# A nanobody against a YlxR domain protein

The starting design is a nanobody that sits on a YlxR domain-containing protein from Bacillota, gripping it mainly through CDR2 and CDR3.

Target sequence: MENKSGQGKEKRIPERQCLGCNRHRPKREMLRVVRGPDGSISLDFTGKKSGRGAYVCPERKCLQKARKSRRIENNLGCSIPEQVYDEMESELQAYEDRGTGNERAE

Starting nanobody: QVQLQESGGGLVQPGGSLRLSCTASESISGLIIMGWYRQISGKERELVARIYIMSGSIDYSDSVKGRFTITRDNTKNTVYLQMNSLKRGDTAVYYCNARSFGRGGLQEIWGQGTQVTVSS

Predicted starting complex, target first:
């Protein structure tokens, strides 16, 4: 039978819902968007930034879905300017060895 | 830096099976996701299957559910893709992919690709 995405049921790892795809995952596998005490919005790759956090899977697709639906803003209780979203998506960009970027030996 | 090496591609008849392997060149400590994407000729690269390293959670694309199985061997830093009931539409270059959080953000690592051809 099913188990609901088990957050808080029999799991000991804190889980959060992705605001892009709605799946629940351990928060350490997710990208954290933080509203700091000063109201600033940024990505938190270490989990150590102070403030309220909203979570998405570590994929541009999920950040983009959450951006489009305004769910990050709803979750954090604030507006997020488009340029801040652009900066977060840029920070999310992955380093690639093949197919898109690093082609020194080919 | 971590490098990914795929193997196991080849030519197979419809209905056949292949098993792909992807081995990381170093410890996968710190990786979040390993998995497989494919590029069918004339199309964009698409997700096939991925596994989250910490939780073991697995995602499959709808087109391969029930036919493909991703597994891993943590002691060998390797993930496998068992491909059963292969169809001509599965013909593609298959790429291993890994993701981690790095100093400058999310890092994504690609293998060089291995060709899978399904033809009779």
């Amino acid at each position: 039978m099913e188990n609901k995405s088990g957050q808080g049921k029999e799991k000991r790892i804190p889980e959060r819902q992705c605001l892009g795809c709605n799946r629940h995952r351990p928060k350490r596998e997710m990208l954290r968007v933080v509203r700091g005490p000063d109201g600033s919005i940024s990505l938190d790759f270490t989990g150590k930034k102070s403030g309220r956090g909203a979570y998405v899977c570590p994929e541009r697709k999920c950040l983009q879905k959450a951006r489009k639906s305004r769910r990050i803003e709803n979750n954090l209780g604030c507006s997020i300017p488009e340029q801040v979203y652009d900066e977060m998506e840029s920070e999310l960009q992955a380093y690639e060895d093949r197919g898109t970027g690093n082609e020194r030996a080919e | 830096q971590v490098q990914l090496q795929e193997s196991g591609g080849g030519l197979v008849q419809p209905g056949g099976s292949l098993r792909l392997s992807c081995t990381a060149s170093e410890s996968i400590s710190g990786l979040i996701i390993m998995g497989w994407y494919r590029q069918i000729s004339g199309k964009e690269r698409e997700l096939v299957a991925r596994i989250y390293i910490m939780s073991g959670s697995i995602d499959y694309s709808d087109s391969v559910k029930g036919r493909f199985t991703i597994t891993r061997d943590n002691t060998k830093n390797t993930v496998y893709l068992q491909m059963n009931s292969l169809k001509r539409g599965d013909t593609a270059v298959y790429y291993c992919n890994a993701r981690s959080f790095g100093r400058g953000g999310l890092q994504e690592i690609w293998g060089q690709g291995t060709q899978v051809t399904v033809s009779s």

Numbering is sequential along each chain and follows no antibody scheme. Every structure and binding effect described here is computed, not measured.

CDR2 lies across target Arg23, Arg25, Pro26, Arg28 and Glu29, with CDR1 also touching Glu29. CDR3 rests against target Met30, Leu31, Phe45 and Pro58 and reaches the helix bearing Leu92, Tyr95 and Glu96. Substitutions are always in the nanobody, and each mutant is compared with the baseline, the best design so far.

## Glutamate 108 to valine

Glu108, in CDR3, presses against target Glu96, bringing two negative charges together. The valine mutant is predicted to bind much more tightly and becomes the baseline.

The pose shifts, and Val108 packs against target Glu96 and Gly99 while hydrogen-bonding to Thr100, backbone to backbone. Removing the repulsion probably lets the loop settle here.

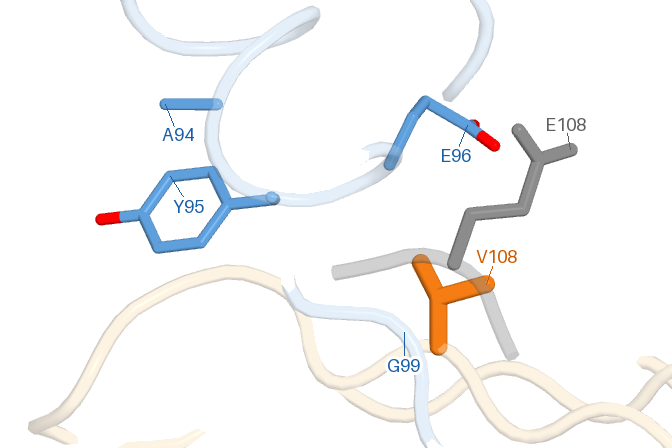
Glutamate 108 (gray) to valine (orange), with target Ala94, Tyr95, Glu96 and Gly99 in blue. These views use one predicted model apiece and draw its polar contacts as dashes; the description keeps to bonds found in a majority of the models.

## Tyrosine 52 to aspartate

Tyr52, in CDR2, lies against target Arg25 and Glu29. With aspartate, the nanobody is predicted to bind far more weakly, and the baseline stands.

No reliable pose emerges. Aspartate could complement the arginine, but it likely gives up the ring's packing and repels the glutamate.

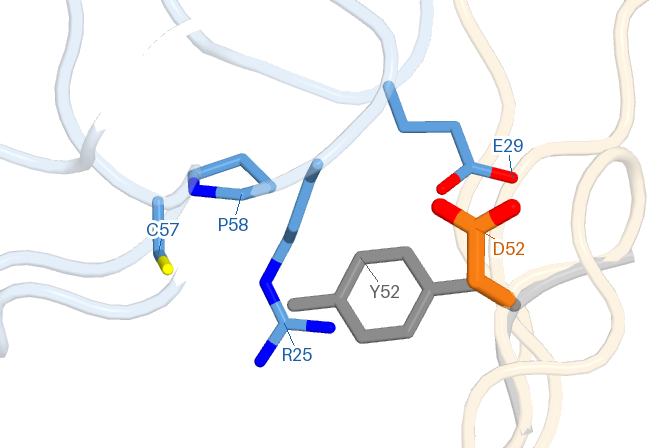
Tyrosine 52 to aspartate, overlaid on the baseline pose near target Arg25 and Glu29.

## Tyrosine 52 to arginine, methionine 54 to serine, serine 55 to arginine, arginine 103 to glycine

In CDR2, Tyr52 covers target Arg25 and Glu29, Met54 contacts Ile13, Arg28 and Glu29, and Ser55 touches Pro26 and hydrogen-bonds to Glu29. Arg103, in CDR3, grazes target Thr46.

Predicted binding is much weaker, so none is kept. The complex cannot be modelled with confidence, and this mutant alone cannot say which substitution is responsible.

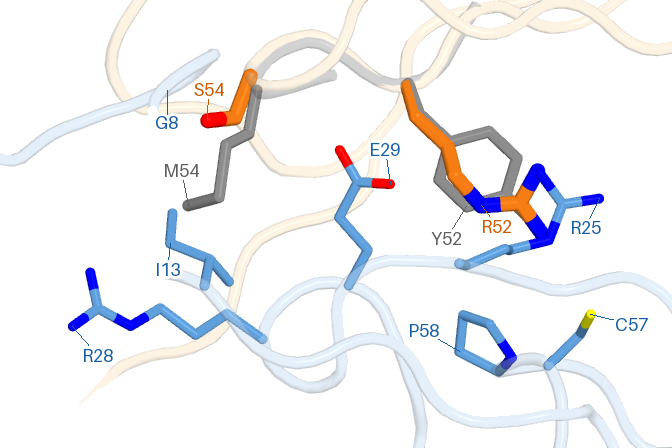
Methionine 54 to serine and tyrosine 52 to arginine, overlaid on the baseline pose near target Ile13, Arg25, Arg28 and Glu29.

## Tyrosine 52 to glycine

This removes the side chain that rests on target Arg25 and Glu29. The mutant is predicted to bind more weakly and is set aside.

Gly52 hardly reaches either residue, and nanobody Ser57 loses its hydrogen bond to target Arg25. New hydrogen bonds, from nanobody Tyr37 to target Glu59 and from the Ile58 backbone to target Arg23, apparently cannot replace the ring.

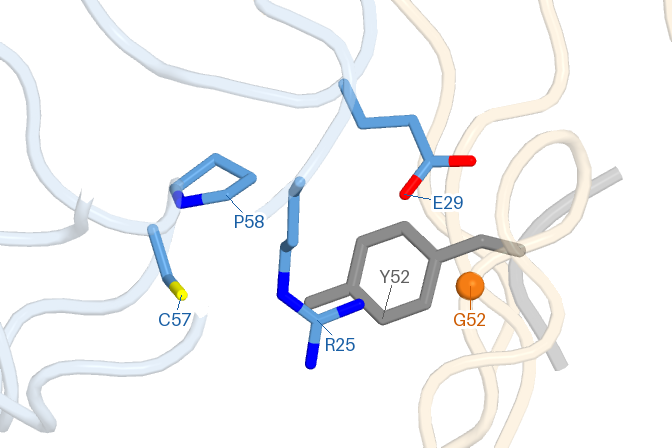
Tyrosine 52 to glycine, with target Arg25, Glu29, Cys57 and Pro58.

## Aspartate 59 to tyrosine

Asp59, in CDR2, forms salt bridges with target Arg23 and Arg25. Tyrosine is predicted to weaken binding sharply, so aspartate stays.

The mutant has no dependable pose. A bulky neutral ring cannot balance two arginines, which suggests the salt bridges anchor the loop.

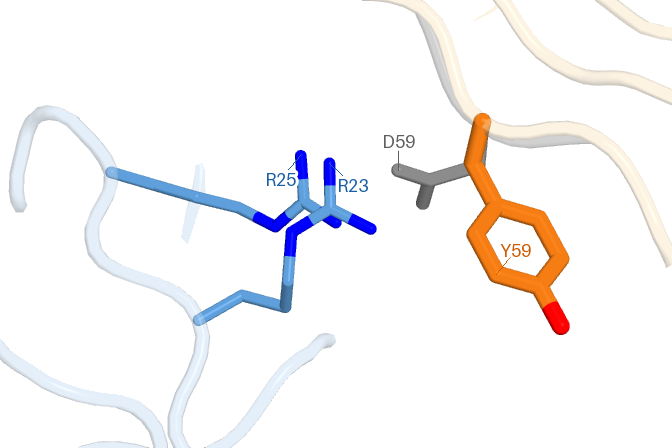
Aspartate 59 to tyrosine, overlaid on the baseline pose beside target Arg23 and Arg25.

## Isoleucine 109 to lysine

Ile109, in CDR3, only brushes target Thr100. The lysine mutant is predicted to bind about as tightly, and the baseline is unchanged.

Lys109 skims target Gly99 and Gly101. Neither side chain engages much, probably because the position lies at the interface's edge.

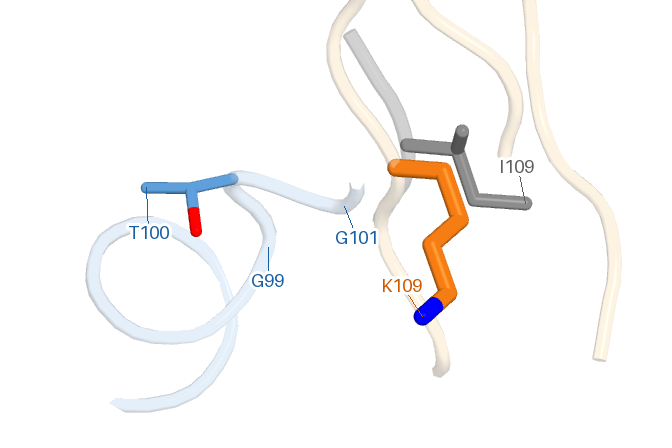
Isoleucine 109 to lysine, with target Gly99, Thr100 and Gly101.

## Serine 55 to arginine

Ser55 touches target Pro26 and hydrogen-bonds to Glu29 through both backbone and side chain. With arginine, binding is predicted to be much weaker, and the substitution is dropped.

Arg55 still meets target Pro26 and gains a salt bridge to Glu15, but both bonds to Glu29 disappear. The close fit to Glu29 seems worth more than the new charge pair.

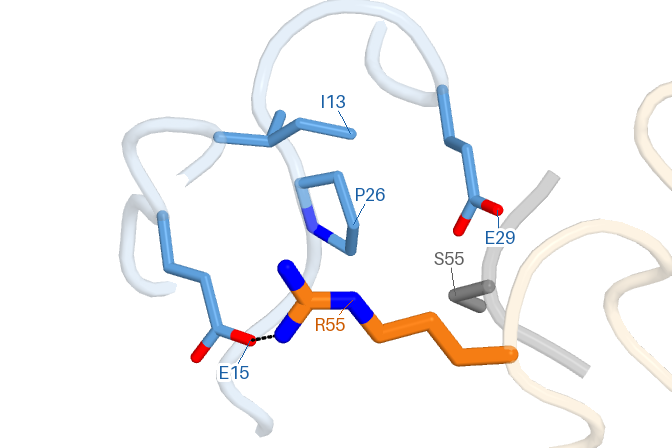
Serine 55 to arginine, with target Glu15, Pro26 and Glu29.

## Tyrosine 52 to arginine

Tyr52, packed on target Arg25 and Glu29, now changes to arginine alone. The mutant is predicted to bind far more weakly and is not kept.

Its pose is uncertain. Either charge fares worse here than glycine, plausibly because each repels one of the two target neighbors. Arg52 or Arg55 could each account for the earlier four-substitution result.

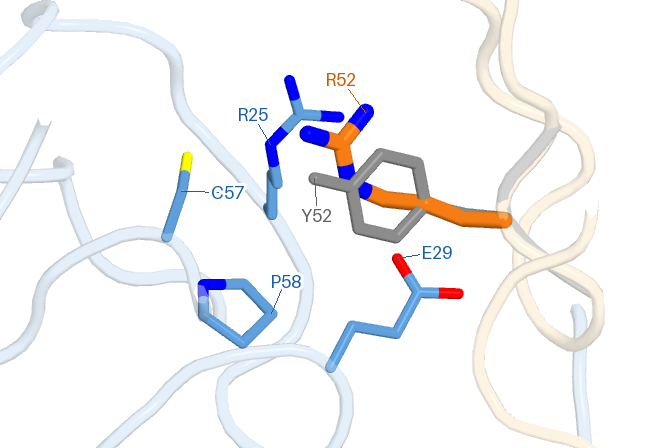
Tyrosine 52 to arginine, overlaid on the baseline pose near target Arg25 and Glu29.

## Glycine 104 to histidine, glycine 105 to isoleucine, leucine 106 to glutamate, isoleucine 109 to glutamate

All four lie in CDR3. The Gly104 backbone hydrogen-bonds to target Tyr95, Gly105 grazes Phe45 and Tyr95, Leu106 packs against both, and Ile109 brushes Thr100. Together the substitutions are predicted to bind much more weakly, leaving the baseline in place.

The pose shifts. Glu106 keeps the aromatic contacts and pairs with target Arg98, but His104 lacks the Tyr95 bond, Ile105 finds no lasting contact and Glu109 stays peripheral. Lost glycine flexibility or a charge against aromatic rings could be the cause.

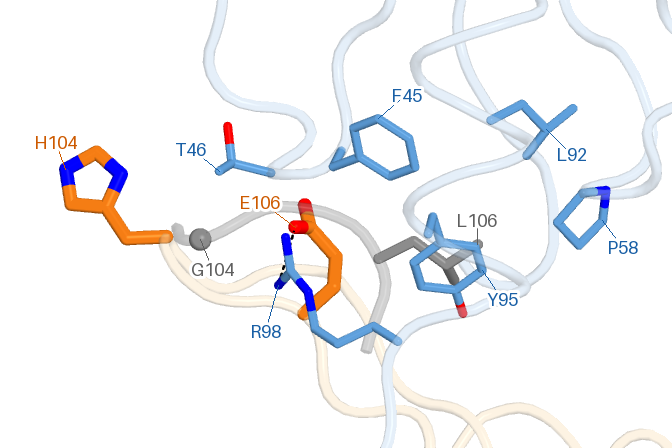
Leucine 106 to glutamate and glycine 104 to histidine, with target Phe45, Thr46, Tyr95 and Arg98.

## Isoleucine 33 to leucine

Ile33, in CDR1, rests against target Pro58. The leucine mutant is predicted to bind more tightly and becomes the baseline.

Leu33 touches that proline only faintly, so the contacts do not explain the gain.

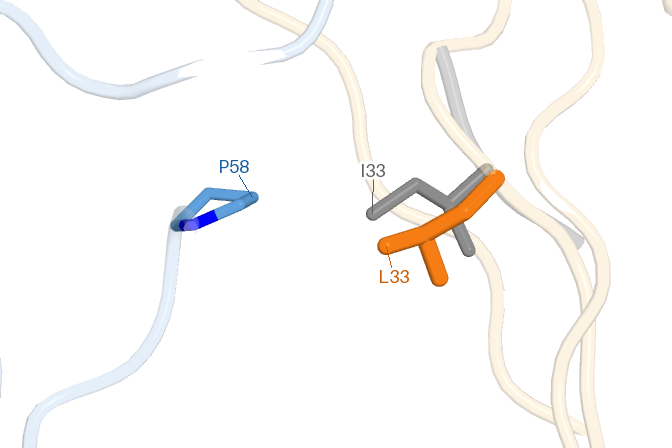
Isoleucine 33 to leucine, beside target Pro58.

## Arginine 50 to histidine

Arg50, in CDR2, forms a salt bridge with target Glu59 but sits near the like-charged Arg25. Histidine leaves predicted binding about the same, so arginine stays.

His50 packs against target Glu59 and hydrogen-bonds to it. Losing the salt bridge may be offset by less repulsion from Arg25.

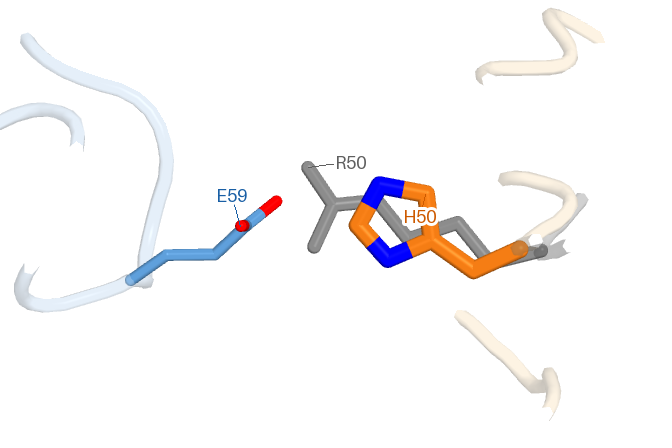
Arginine 50 to histidine, beside target Glu59.

## Methionine 54 to tyrosine, serine 55 to glycine, arginine 99 to lysine, glycine 102 to lysine

Met54 contacts target Ile13, Pro26, Arg28 and Glu29, while Ser55 touches Pro26 and bonds to Glu29. In CDR3, Arg99 hydrogen-bonds to the target Pro58 backbone and pairs with Glu96, and Gly102 grazes Phe45 and Thr46. This mutant is predicted to bind more tightly, and all four substitutions enter the baseline.

Tyr54 and Lys99 preserve their predecessors' contacts, Gly55 keeps only the backbone bond to target Glu29, and Lys102 has no stable partner. Nanobody Phe101 loses its packing on target Pro58. The tyrosine ring may fill its site better, but no single substitution can be credited.

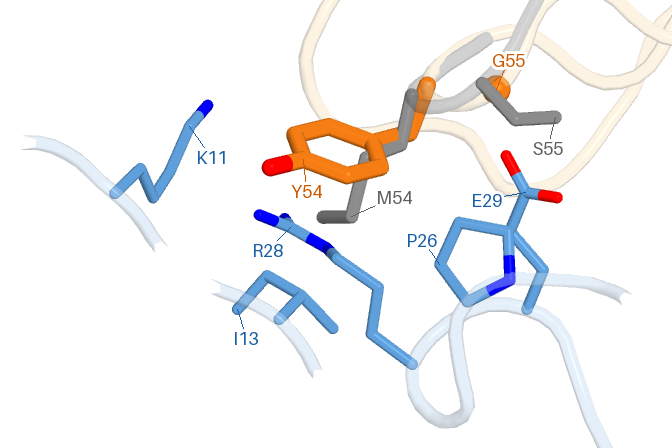
Methionine 54 to tyrosine and serine 55 to glycine, with target Ile13, Pro26, Arg28 and Glu29.

## Leucine 106 to phenylalanine

Leu106 sits against target Phe45 and Tyr95. With phenylalanine the nanobody is predicted to bind more weakly, so leucine remains.

Phe106 keeps both contacts and adds target Pro58 and Leu92. The extra contacts do not account for the loss, though the larger ring may strain the loop.

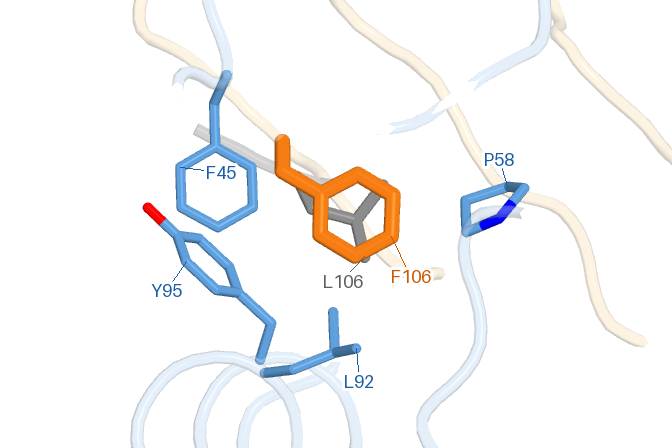
Leucine 106 to phenylalanine, with target Phe45, Pro58, Leu92 and Tyr95.

## Arginine 50 to leucine, tyrosine 54 to phenylalanine, glycine 105 to aspartate, valine 108 to asparagine

Arg50 pairs with target Glu59, Tyr54 spans Ile13, Pro26, Arg28 and Glu29, Gly105 brushes Phe45 and Tyr95, and Val108 meets Glu96, Gly99 and Thr100. The combination is predicted to bind far more weakly and is discarded.

No trustworthy pose results. Unlike histidine, Leu50 cannot hydrogen-bond to target Glu59, which is one possible cause among several.

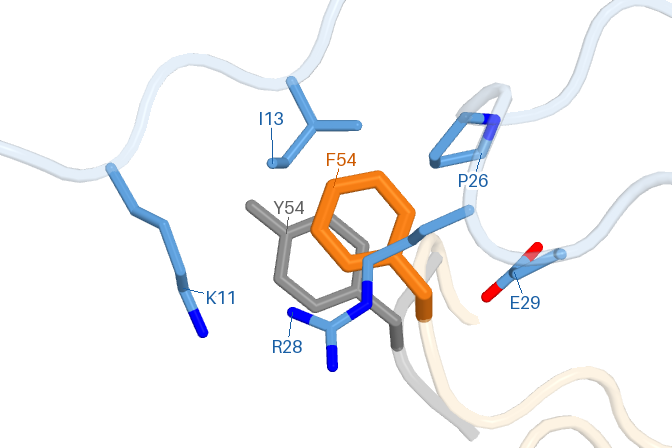
Tyrosine 54 to phenylalanine, overlaid on the baseline pose near target Ile13, Pro26, Arg28 and Glu29.

## Isoleucine 53 to valine, glycine 55 to asparagine, leucine 106 to proline, isoleucine 109 to valine

Ile53 grazes target Glu29, to which the Gly55 backbone bonds. Leu106 packs on target Phe45 and Tyr95, and Ile109 skims Thr100. Predicted binding falls steeply, and the baseline holds.

The placement is unresolved. Proline might distort CDR3, or asparagine crowd CDR2, but neither is isolated here.

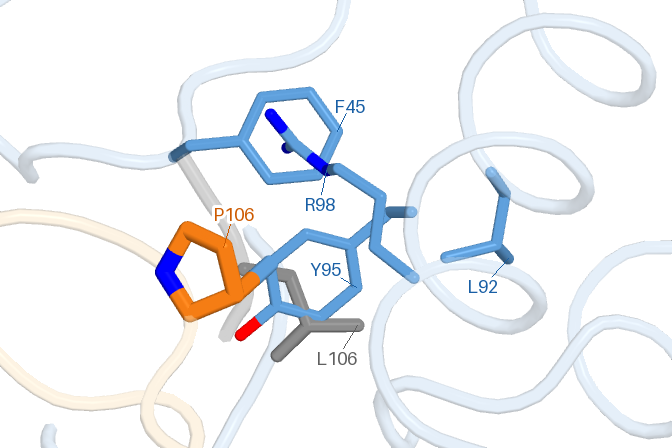
Leucine 106 to proline, with target Phe45, Leu92, Tyr95 and Arg98.

## Tyrosine 54 to aspartate, lysine 99 to phenylalanine, leucine 106 to tyrosine, isoleucine 109 to threonine

Tyr54 covers target Ile13, Pro26, Arg28 and Glu29, and Lys99 links to Pro58 and Glu96. Leu106 meets target Phe45 and Tyr95, while Ile109 brushes Thr100. The mutant is predicted to bind much more weakly and is not carried forward.

There is no convincing pose to inspect. Phe99 cannot form a salt bridge, Asp54 would bring negative charge near target Glu29, and Tyr106 resembles the phenylalanine already tried. Any could contribute.

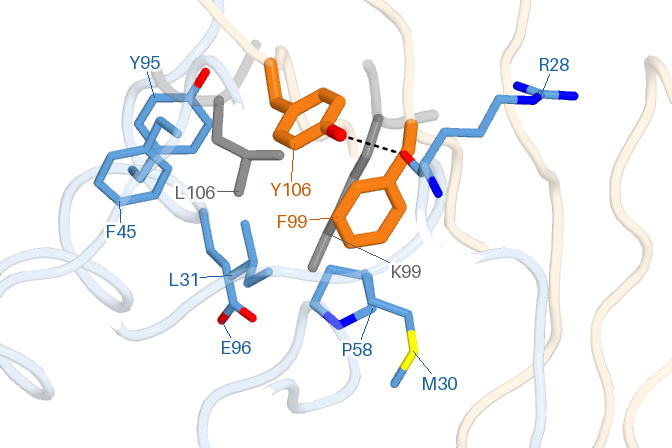
Leucine 106 to tyrosine and lysine 99 to phenylalanine, with target Phe45, Pro58, Tyr95 and Glu96.

## Isoleucine 32 to arginine, arginine 50 to phenylalanine, tyrosine 52 to serine, glycine 104 to alanine

Ile32, in CDR1, rests on target Glu29, Arg50 pairs with Glu59, Tyr52 covers Arg25 and Glu29, and Gly104 grazes Phe45, Thr46 and Tyr95. Binding is predicted to be far weaker, so the baseline stays.

The pose is again unreliable. Losing Tyr52 is a likely contributor, given the single substitutions there.

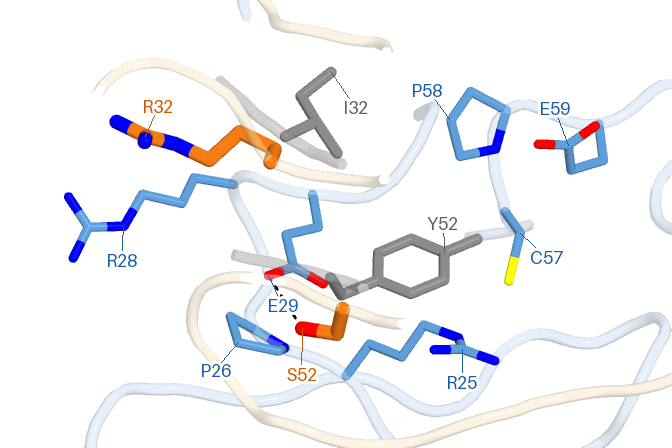
Tyrosine 52 to serine and isoleucine 32 to arginine, with target Arg25, Glu29 and Pro58.

## Isoleucine 53 to leucine, tyrosine 54 to asparagine, phenylalanine 101 to leucine, leucine 106 to isoleucine

Ile53 brushes target Glu29, and Tyr54 spans Ile13, Pro26, Arg28 and Glu29. In CDR3, Phe101 packs against target Met30, Leu31 and Phe45, and Leu106 against Phe45 and Tyr95. This mutant is predicted to bind more weakly and is set aside.

Leu53 and Ile106 keep the old contacts, but Asn54 loses target Ile13 and Pro26, and Leu101 makes only glancing contact. Reduced packing at 54 and 101 is the likeliest explanation, though their effects cannot be separated.

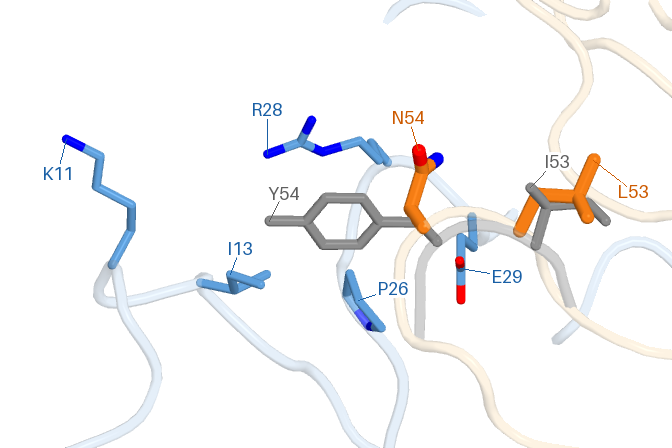
Tyrosine 54 to asparagine and isoleucine 53 to leucine, with target Ile13, Pro26, Arg28 and Glu29.

## The final design

The best design carries Leu33, Tyr54, Gly55, Lys99, Lys102 and Val108. It is predicted to bind much more tightly than the start, through a confidently modelled interface.

Final sequence: QVQLQESGGGLVQPGGSLRLSCTASESISGLILMGWYRQISGKERELVARIYIYGGSIDYSDSVKGRFTITRDNTKNTVYLQMNSLKRGDTAVYYCNAKSFKRGGLQVIWGQGTQVTVSS

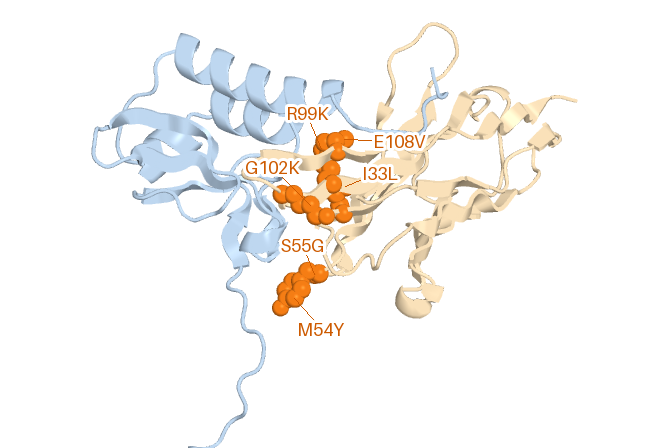
The final complex, with the target pale blue, the nanobody pale orange and side chains that differ from the start as orange spheres.

## What this target wants

Along CDR2, the predictions favor tyrosine at 52 against target Arg25 and Glu29, and aspartate at 59 facing target Arg23 and Arg25. Position 50 suits arginine or histidine, either able to bond to target Glu59. A large, uncharged side chain at 54 and a small residue at 55 appear to fit best, each with a backbone bond to target Glu29.

Along CDR3, they favor valine over glutamate at 108, beside target Glu96, and leucine at 106 against target Phe45 and Tyr95. The best design also has a positive charge at 99 for target Glu96 and phenylalanine at 101 on target Met30, Leu31 and Phe45, though neither position is tested alone. Position 109 tolerates lysine, and in CDR1 leucine is preferred at 33 for unclear reasons.

The predictions argue against a charge or a missing ring at 52, arginine at 55, tyrosine at 59, a ring at 106 and an acid at 108. An added salt bridge or a wider spread of contacts does not by itself mean tighter predicted binding.